The binder covers a patch of strands and loops on a cyclophilin-like domain-containing protein, where a tryptophan and several tyrosines lie among acidic side chains. It is a helical minibinder of 72 residues that meets this surface with its first two helices.

Target sequence: MQDCTKILDDHSKVFTVTLIDSKTTQDFISLLPLTLTLEDYARTEKISYLPKKLSTEDAPPGSDPAVGDIAYYSPWENLAMYYNDSGYANGLVILGKIDGGIETFNVPGSVEVTIELQSQ

Starting binder: SEERVRRVVEWISEELSELEEQAEELADDFIYQQAEHLYTDAEYLLSKTTLFVEEIEEIKERIERFFERYFQ

This is the structural model for those sequences.
């Protein structure tokens, strides 16, 4: 079964993320739970640095993210949540996709979230 | 942190060198968009840090010259 996480925002709204099965997502899961302040980048994604580098040894060299994707950007060691289209980025590793509600993150400024592993 | 910013600045410079090599062979729309992404990265860094400002500004100027050389 694929692992899932949930994201809770400042208003106790809950979002579910379905993760891809990879070494990078396994490392990401090992950091959970996390409380992050997501900041806006280029009006396409919300980003926050992660506390540790994730393995990218089995990852492709880059990815073209889609709206709703949750990703790891290895050069900056940050988590990214895409709420608008963006282009291919070297070093971007897709971790999973939010199961609805990504448009809630299409707002200016910072959003505080808590991410935790969901029991299946 | 200072080390993280330095690593990102170095990474942007290395990526730009790769794009310059690729553009010498064939400058296409993909290369243009990758250089735009690096420029946006540099602008974002300037908005978030006071570290390495001169180096980041030099990278921005180098990217501007890259656009002039290969896409004018």
């Amino acid at each position: 079964m694929q692992d899932c996480t949930k994201i809770l925002d400042d208003h106790s709204k809950v979002f579910t993320v379905t993760l891809i099965d990879s070494k990078t997502t396994q490392d990401f899961i090992s950091l959970l739970p996390l409380t992050l302040t997501l900041e806006d980048y280029a009006r396409t994604e919300k980003i926050s640095y992660l506390p540790k580098k994730l393995s990218t040894e089995d990852a492709p060299p880059g990815s073209d993210p889609a709206v709703g994707d949750i990703a790891y950007y290895s050069p900056w060691e940050n988590l990214a949540m895409y709420y608008n289209d963006s282009g291919y980025a070297n070093g971007l590793v897709i971790l999973g996709k939010i199961d609805g509600g990504i448009e809630t993150f299409n707002v200016p400024g910072s959003v505080e979230v808590t991410i935790e592993l969901q029991s299946q | 942190s200072e080390e993280r910013v330095r690593r990102v600045v170095e990474w942007i410079s290395e990526e730009l060198s790769e794009l310059e090599e690729q553009a010498e062979e064939l400058a296409d729309d993909f290369i243009y968009q990758q250089a735009e992404h690096l420029y946006t990265d540099a602008e974002y860094l300037l908005s978030k840090t006071t570290l390495f400002v001169e180096e980041i500004e030099e990278i921005k100027e180098r990217i501007e010259r890259f656009f002039e050389r290969y896409f004018q």

At the start, binder helix 1 lies against the target's Tyr49, Pro75 and Glu77, helix 2 stretches from the target's Tyr88 past Tyr41 to Glu39, and both touch target Trp76. All structures and outcomes here are computed predictions about the interface, not measurements. Replacements are always in the binder, and each design is compared with the current lead, initially the starting binder.

## Design 1

Would E15D with Y44Q be expected to hurt how this binder sticks to the target?

Yes, it is predicted to hurt badly. In the current lead, Glu15 on helix 1 hydrogen-bonds to target Asn90, and Tyr44 on helix 2 rests against target Tyr41, Ile47 and Trp76. The variant cannot be placed reliably on the target. A shorter acid, a missing aromatic ring or both could be responsible.

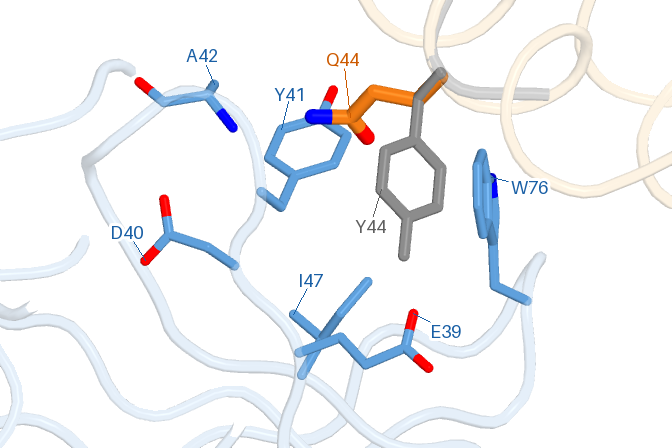
Y44Q is laid onto the earlier design's pose, with the old side chain gray, the new one orange and target residues, including Tyr41, Ile47 and Trp76, blue. Each close-up shows one of several predicted models, with close polar atoms joined by dashes; the description keeps to bonds found in a majority of the models.

## Design 2

Can a variant with V8L, E15R, D41E and L45F out-bind the current lead in the predictions?

No, it is predicted to fall far short. Binder Val8, Asp41 and Leu45 all touch target Trp76, while binder Glu15 bonds to target Asn90. After the replacements, no dependable binding arrangement emerges. Three larger side chains may crowd the tryptophan, but no single replacement can be blamed.

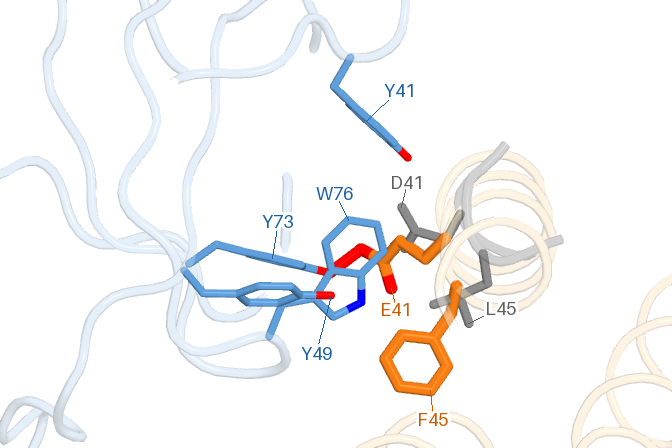
D41E and L45F are shown with target Tyr41, Tyr49, Tyr73 and Trp76.

## Design 3

Is it correct to say that D41I outperforms the current lead in modelled binding?

No, it is predicted to underperform by a wide margin. Binder Asp41, on helix 2, hydrogen-bonds to target Tyr41 and Tyr73 while touching Trp76. Isoleucine's side chain cannot make those bonds, and the binder's placement becomes uncertain. Despite its aromatic surroundings, this site seems to need a polar group.

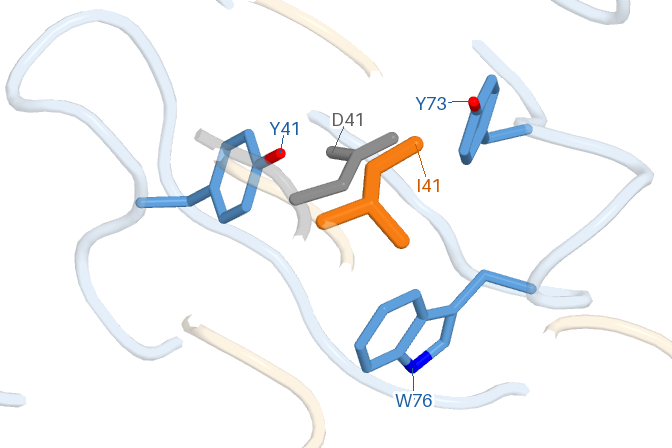
D41I is shown with target Tyr41, Tyr73 and Trp76.

## Design 4

A colleague expects V8I to bind more poorly than the current lead. Do the predictions agree?

No, it is predicted to bind more strongly. On helix 1, binder Val8 touches only target Trp76, whereas isoleucine also reaches target Tyr49. The extra carbon probably fills space beside the two rings, outweighing a lost hydrogen bond from binder Arg4 to the backbone of target Glu77. V8I is carried forward.

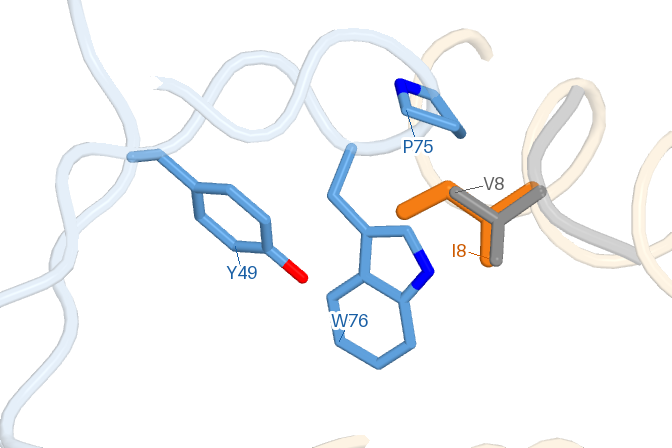
V8I is shown with target Tyr49, Pro75 and Trp76.

## Design 5

Would ordering W11Y with E25A give a better predicted binder than the current lead?

Yes, it is computed to be better. At binder position 11, tyrosine leans on target Pro75 just as tryptophan does. Position 25, also on helix 1, makes no lasting target contact with either side chain. The contacts do not explain the gain, and both replacements are kept.

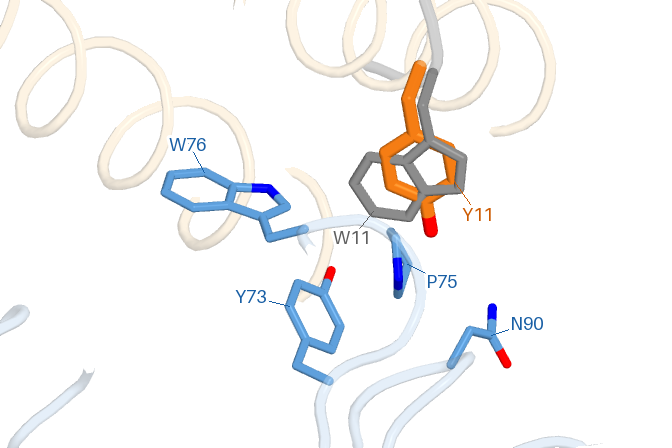
W11Y is shown with target Tyr73, Pro75, Trp76 and Asn90.

## Design 6

Would a variant with I8V, Y11W, A25E and Y44F be expected to bind less well than the current lead?

Yes, far less well in the prediction. Binder position 8 loses its contact with target Tyr49, position 11 adds one with target Tyr73, and binder His37 leaves target Gly87. Binder Phe44 keeps the tyrosine's packing partners. Because this design also undoes the earlier gains, the cost of removing the hydroxyl at position 44 is unclear.

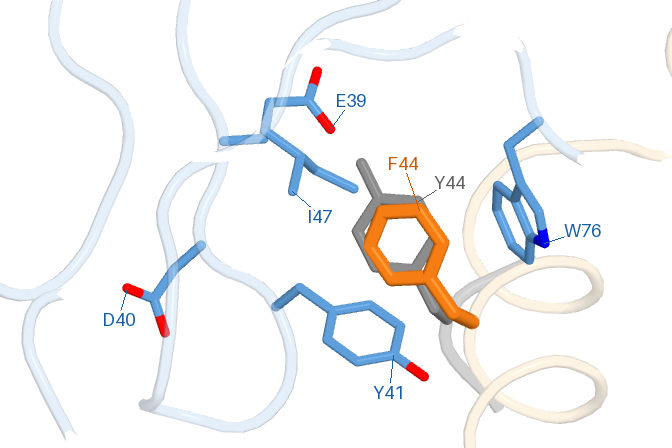
Y44F is shown with target Glu39, Tyr41, Ile47 and Trp76.

## Design 7

Would V53E hurt the binder's modelled hold on the target?

No, it is actually predicted to help. Binder position 53 lies on helix 3, where neither valine nor glutamate keeps contact with the target. Binder His37 again leaves target Gly87, so the contacts offer no clear reason for the gain. V53E joins the current lead.

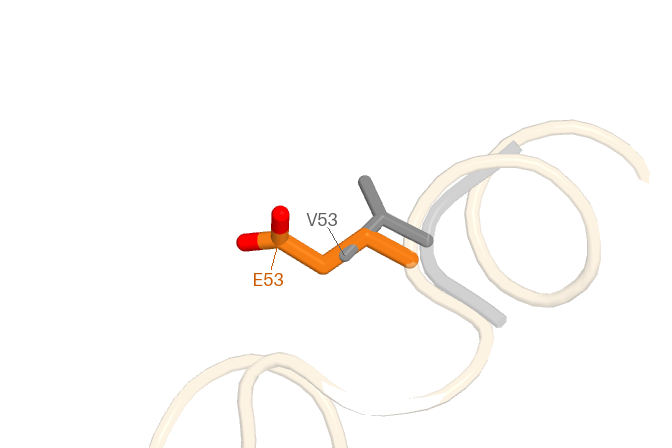
V53E is shown with no target residue close enough to be drawn.

## Design 8

Can I8P be expected to out-bind the current lead?

No, its predicted binding falls far short. Proline still touches target Trp76 but loses isoleucine's reach to Tyr49, and binder Arg4 loses its bond to the backbone of target Trp76. Proline lacks the backbone NH that helices use for hydrogen bonding, so it may also distort helix 1.

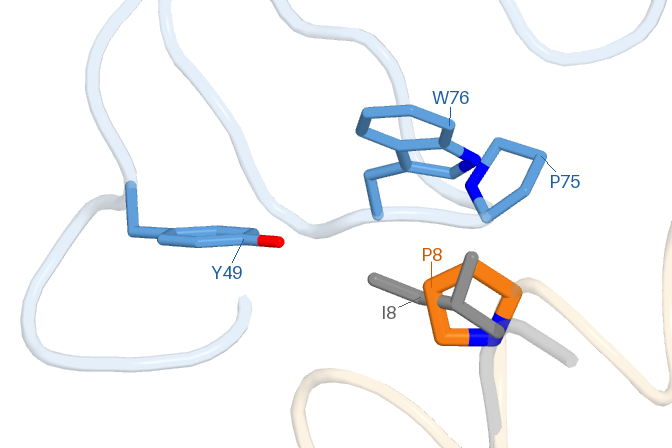
I8P is shown with target Tyr49, Pro75 and Trp76.

## Design 9

Is it fair to say that H37S outperforms the current lead in computed binding?

No, predicted performance is on par. In the current lead, His37 on helix 2 only grazes target Tyr41, and the smaller serine does the same. The histidine ring apparently contributes little here. The current lead is unchanged.

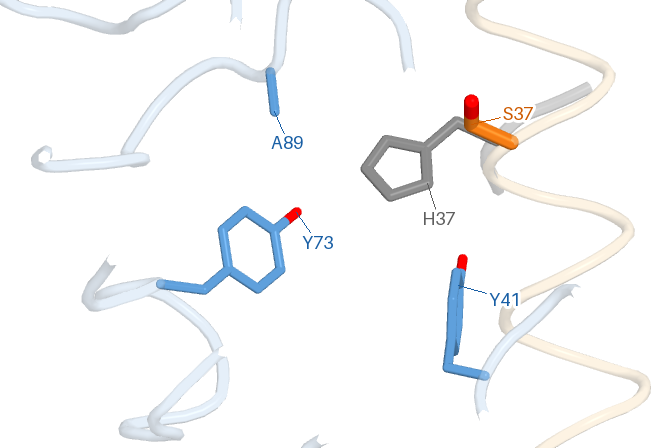
H37S is shown with target Tyr41, Tyr73 and Ala89.

## Design 10

Is it true, as a colleague thinks, that Q34I with Y44H weakens predicted binding?

Yes, it is modelled to bind more poorly. On helix 2, position 34 trades a hydrogen bond to the backbone of target Tyr88 for packing against Tyr88 and Asn90. Binder His44 still meets target Tyr41 and Trp76 but misses Ile47.

Binder Glu15, Gln33 and His37 gain hydrogen bonds, while Arg4 loses its bond to target Leu50 and Ile8 loses touch with target Tyr49. The binder may settle less favorably, though the two replacements cannot be judged separately.

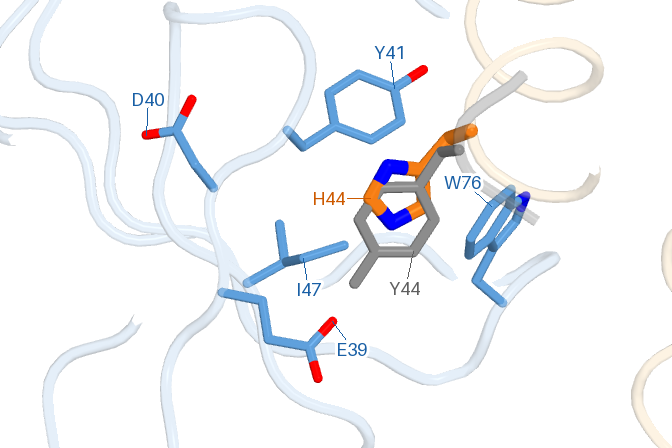
Y44H is shown with target Tyr41, Ile47 and Trp76.

## Design 11

Would choosing R4Q be expected to give a better binder?

No, a worse one is predicted. Binder Arg4, early in helix 1, lies against target Tyr49, bonds to the backbones of Leu50 and Trp76, and forms a salt bridge with Glu77. Glutamine keeps only the links to target Tyr49 and Trp76, which suggests that arginine's reach and positive charge matter.

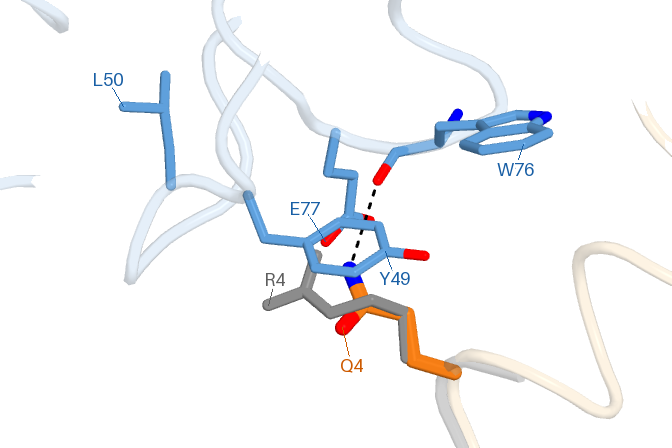
R4Q is shown with target Tyr49, Leu50, Trp76 and Glu77.

## Design 12

Would T40W be predicted to bind less well than the current lead?

Yes, its computed binding is much weaker. Binder Thr40, on helix 2, touches target Tyr41, and tryptophan adds Ala42. Binder Glu15 and Gln33 gain contacts, but Arg4, Ile8 and Gln34 lose theirs with target Leu50, Tyr49 and Tyr88, respectively. The bulky ring plausibly shifts the binder, so a local gain brings losses elsewhere.

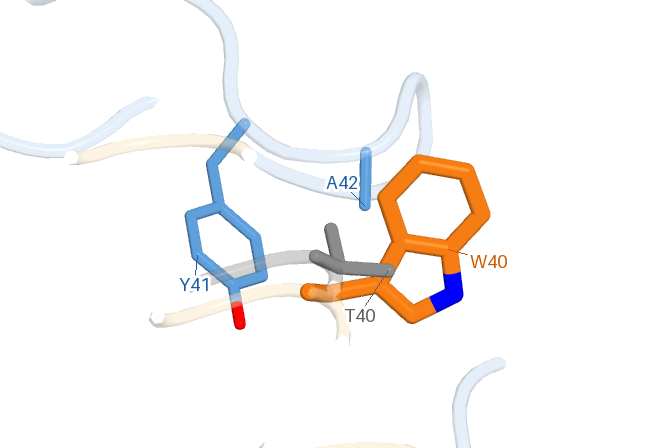
T40W is shown with target Tyr41 and Ala42.

## Design 13

Would V5I, T40L, D41Q and E58A together hurt predicted binding?

No, they are expected to help. In the current lead, Asp41 bonds to target Tyr41 and touches Trp76. The new Gln41 both hydrogen-bonds to and packs against target Tyr73 and Trp76, while its backbone bonds to target Tyr41. Binder Tyr11 gains a bond to target Tyr73, and binder His37 one to the backbone of target Tyr88.

Binder Ile5 only brushes target Tyr49, binder Leu40 only brushes target Tyr41 and Ala42, and position 58 on helix 3 stays out of steady contact. Glutamine's longer, neutral side chain, able to donate and accept hydrogen bonds, is a plausible contributor, but its effect is not isolated. All four replacements are carried forward.

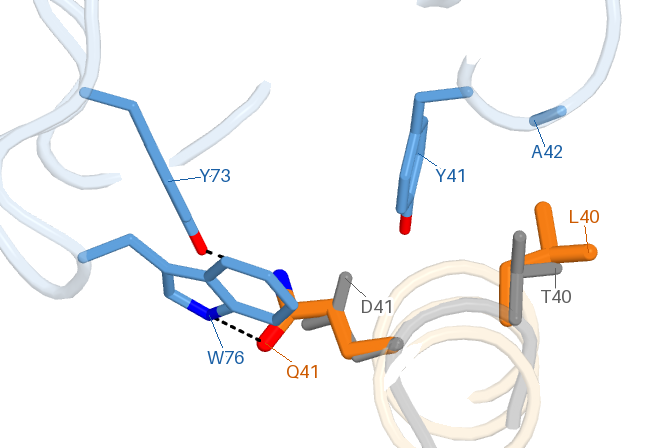
D41Q and T40L are shown with target Tyr41, Ala42, Tyr73 and Trp76.

## Design 14

Can Q41F out-bind the current lead in the modelled complex?

No, it is predicted to fall far behind, and no reliable bound arrangement is found. Phenylalanine cannot reproduce glutamine's hydrogen bonds to target Tyr73 and Trp76, and it may be too bulky. As with D41I, a purely nonpolar side chain appears unsuited to this site.

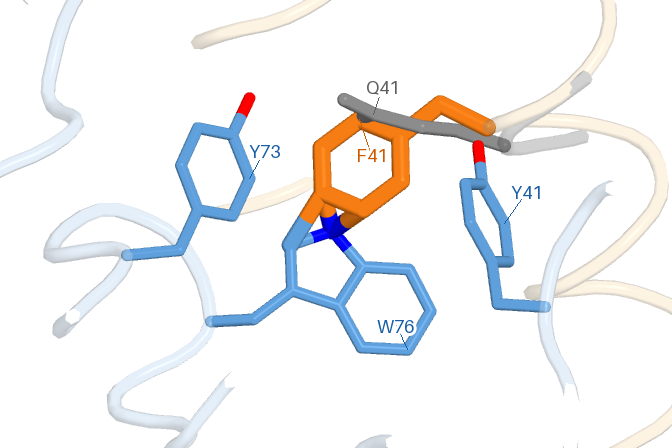
Q41F is shown with target Tyr41, Tyr73 and Trp76.

## Design 15

Is it correct to expect R4Y to outperform the current lead?

No, it is predicted to underperform. Binder Tyr4 lies against target Tyr49 and Trp76 and keeps the bond to the Trp76 backbone, but arginine's links to target Leu50 and Glu77 disappear, as with R4Q. Added aromatic packing and a new bond from binder Tyr44 to target Glu39 apparently fail to compensate.

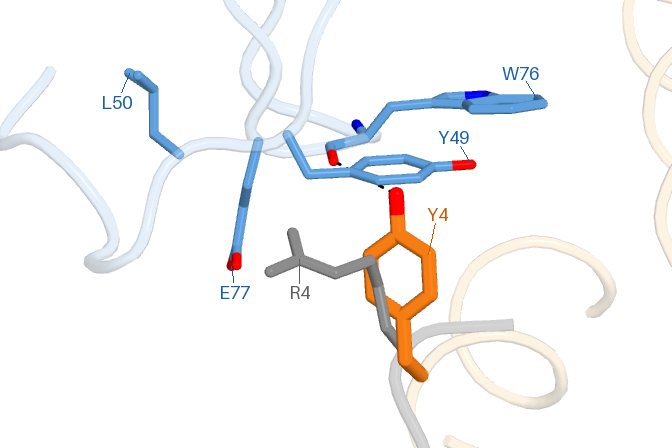
R4Y is shown with target Tyr49, Leu50, Trp76 and Glu77.

## Design 16

A colleague expects H37Q to bind more poorly than the current lead. Is that so?

No, predicted binding is comparable. Histidine and glutamine at binder position 37 both hydrogen-bond to the backbone of target Tyr88. Together with H37S, this suggests a position that tolerates different polar side chains. The current lead keeps histidine.

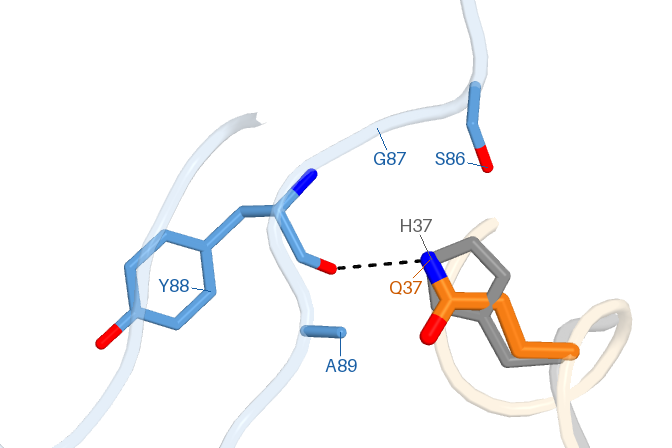
H37Q is shown with target Ser86, Gly87, Tyr88 and Ala89.

## Design 17

Would ordering I8M give a better predicted binder?

No, it is computed to be worse. In the current lead, Ile8 touches only target Trp76, and methionine adds Tyr49. Binder His37 also gains a bond to the backbone of target Ser86. However, binder Arg4 loses its bond to target Leu50, and binder Gln41 loses its packing against target Tyr73 and its bond to Trp76. The longer side chain may unsettle its neighbors.

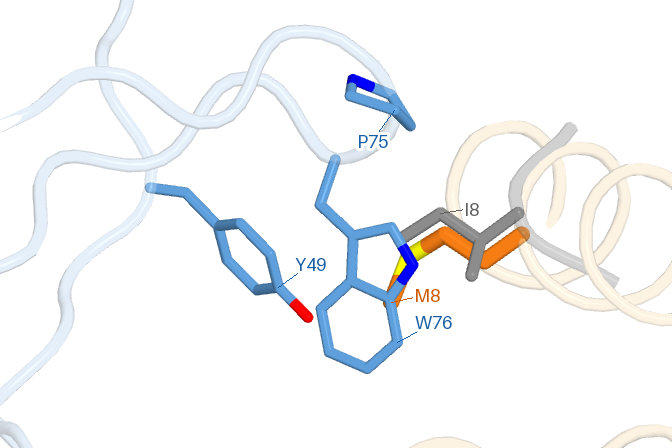
I8M is shown with target Tyr49, Pro75 and Trp76.

## Design 18

Would Y11W be expected to bind less well than the current lead?

No, it is predicted to bind about as well. Tryptophan keeps the contact with target Pro75 but lacks tyrosine's hydrogen bond to target Tyr73, so that bond seems dispensable. The tie also cautions against crediting W11Y alone in design 5, although the surrounding sequence differs. The current lead keeps tyrosine.

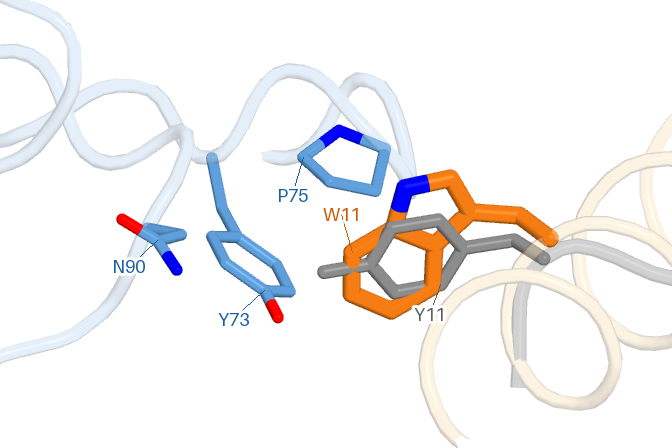
Y11W is shown with target Tyr73, Pro75 and Asn90.

## What this target wants

The best overall is design 13, which carries V5I, V8I, W11Y, E25A, T40L, D41Q, V53E and E58A. It is predicted to bind far better than the starting binder, with a confidently modelled interface.

Final binder: SEERIRRIVEYISEELSELEEQAEALADDFIYQQAEHLYLQAEYLLSKTTLFEEEIEAIKERIERFFERYFQ

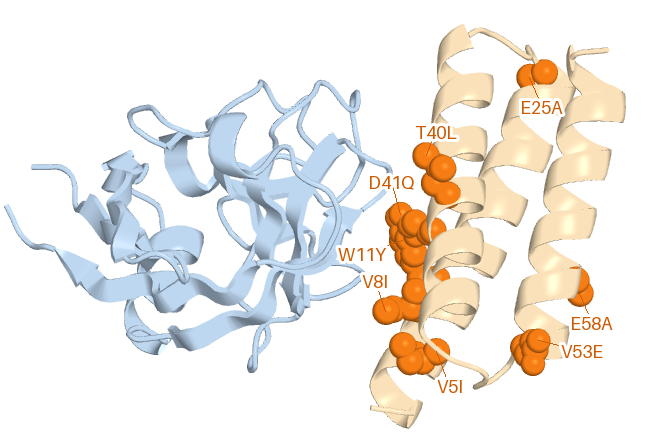
The final complex is shown with the target pale blue, the binder pale orange and the side chains that differ from the start as orange spheres.

The predictions favor surrounding target Trp76 with binder Ile8, Gln41, Tyr44 and Leu45. Isoleucine suits position 8 better than valine, methionine or proline. Position 41 appears to need hydrogen bonding, supplied by glutamine in the best design. Tyrosine at 44 spans target Tyr41, Ile47 and Trp76, although it is never replaced alone.

Around this core, the predictions favor arginine at binder position 4, reaching both target Glu77 and the Leu50 backbone. Binder Arg7 and Lys48 form salt bridges with target Glu77 and Glu39, and binder Phe30 and Gln34 hold target Tyr88, though their separate contributions are untested. Binder position 11 accepts tyrosine or tryptophan against target Pro75, and position 37 accepts several polar residues.

In the binder, the predictions argue against nonpolar side chains at 41, proline or methionine at 8, tryptophan at 40 and giving up the arginine at 4.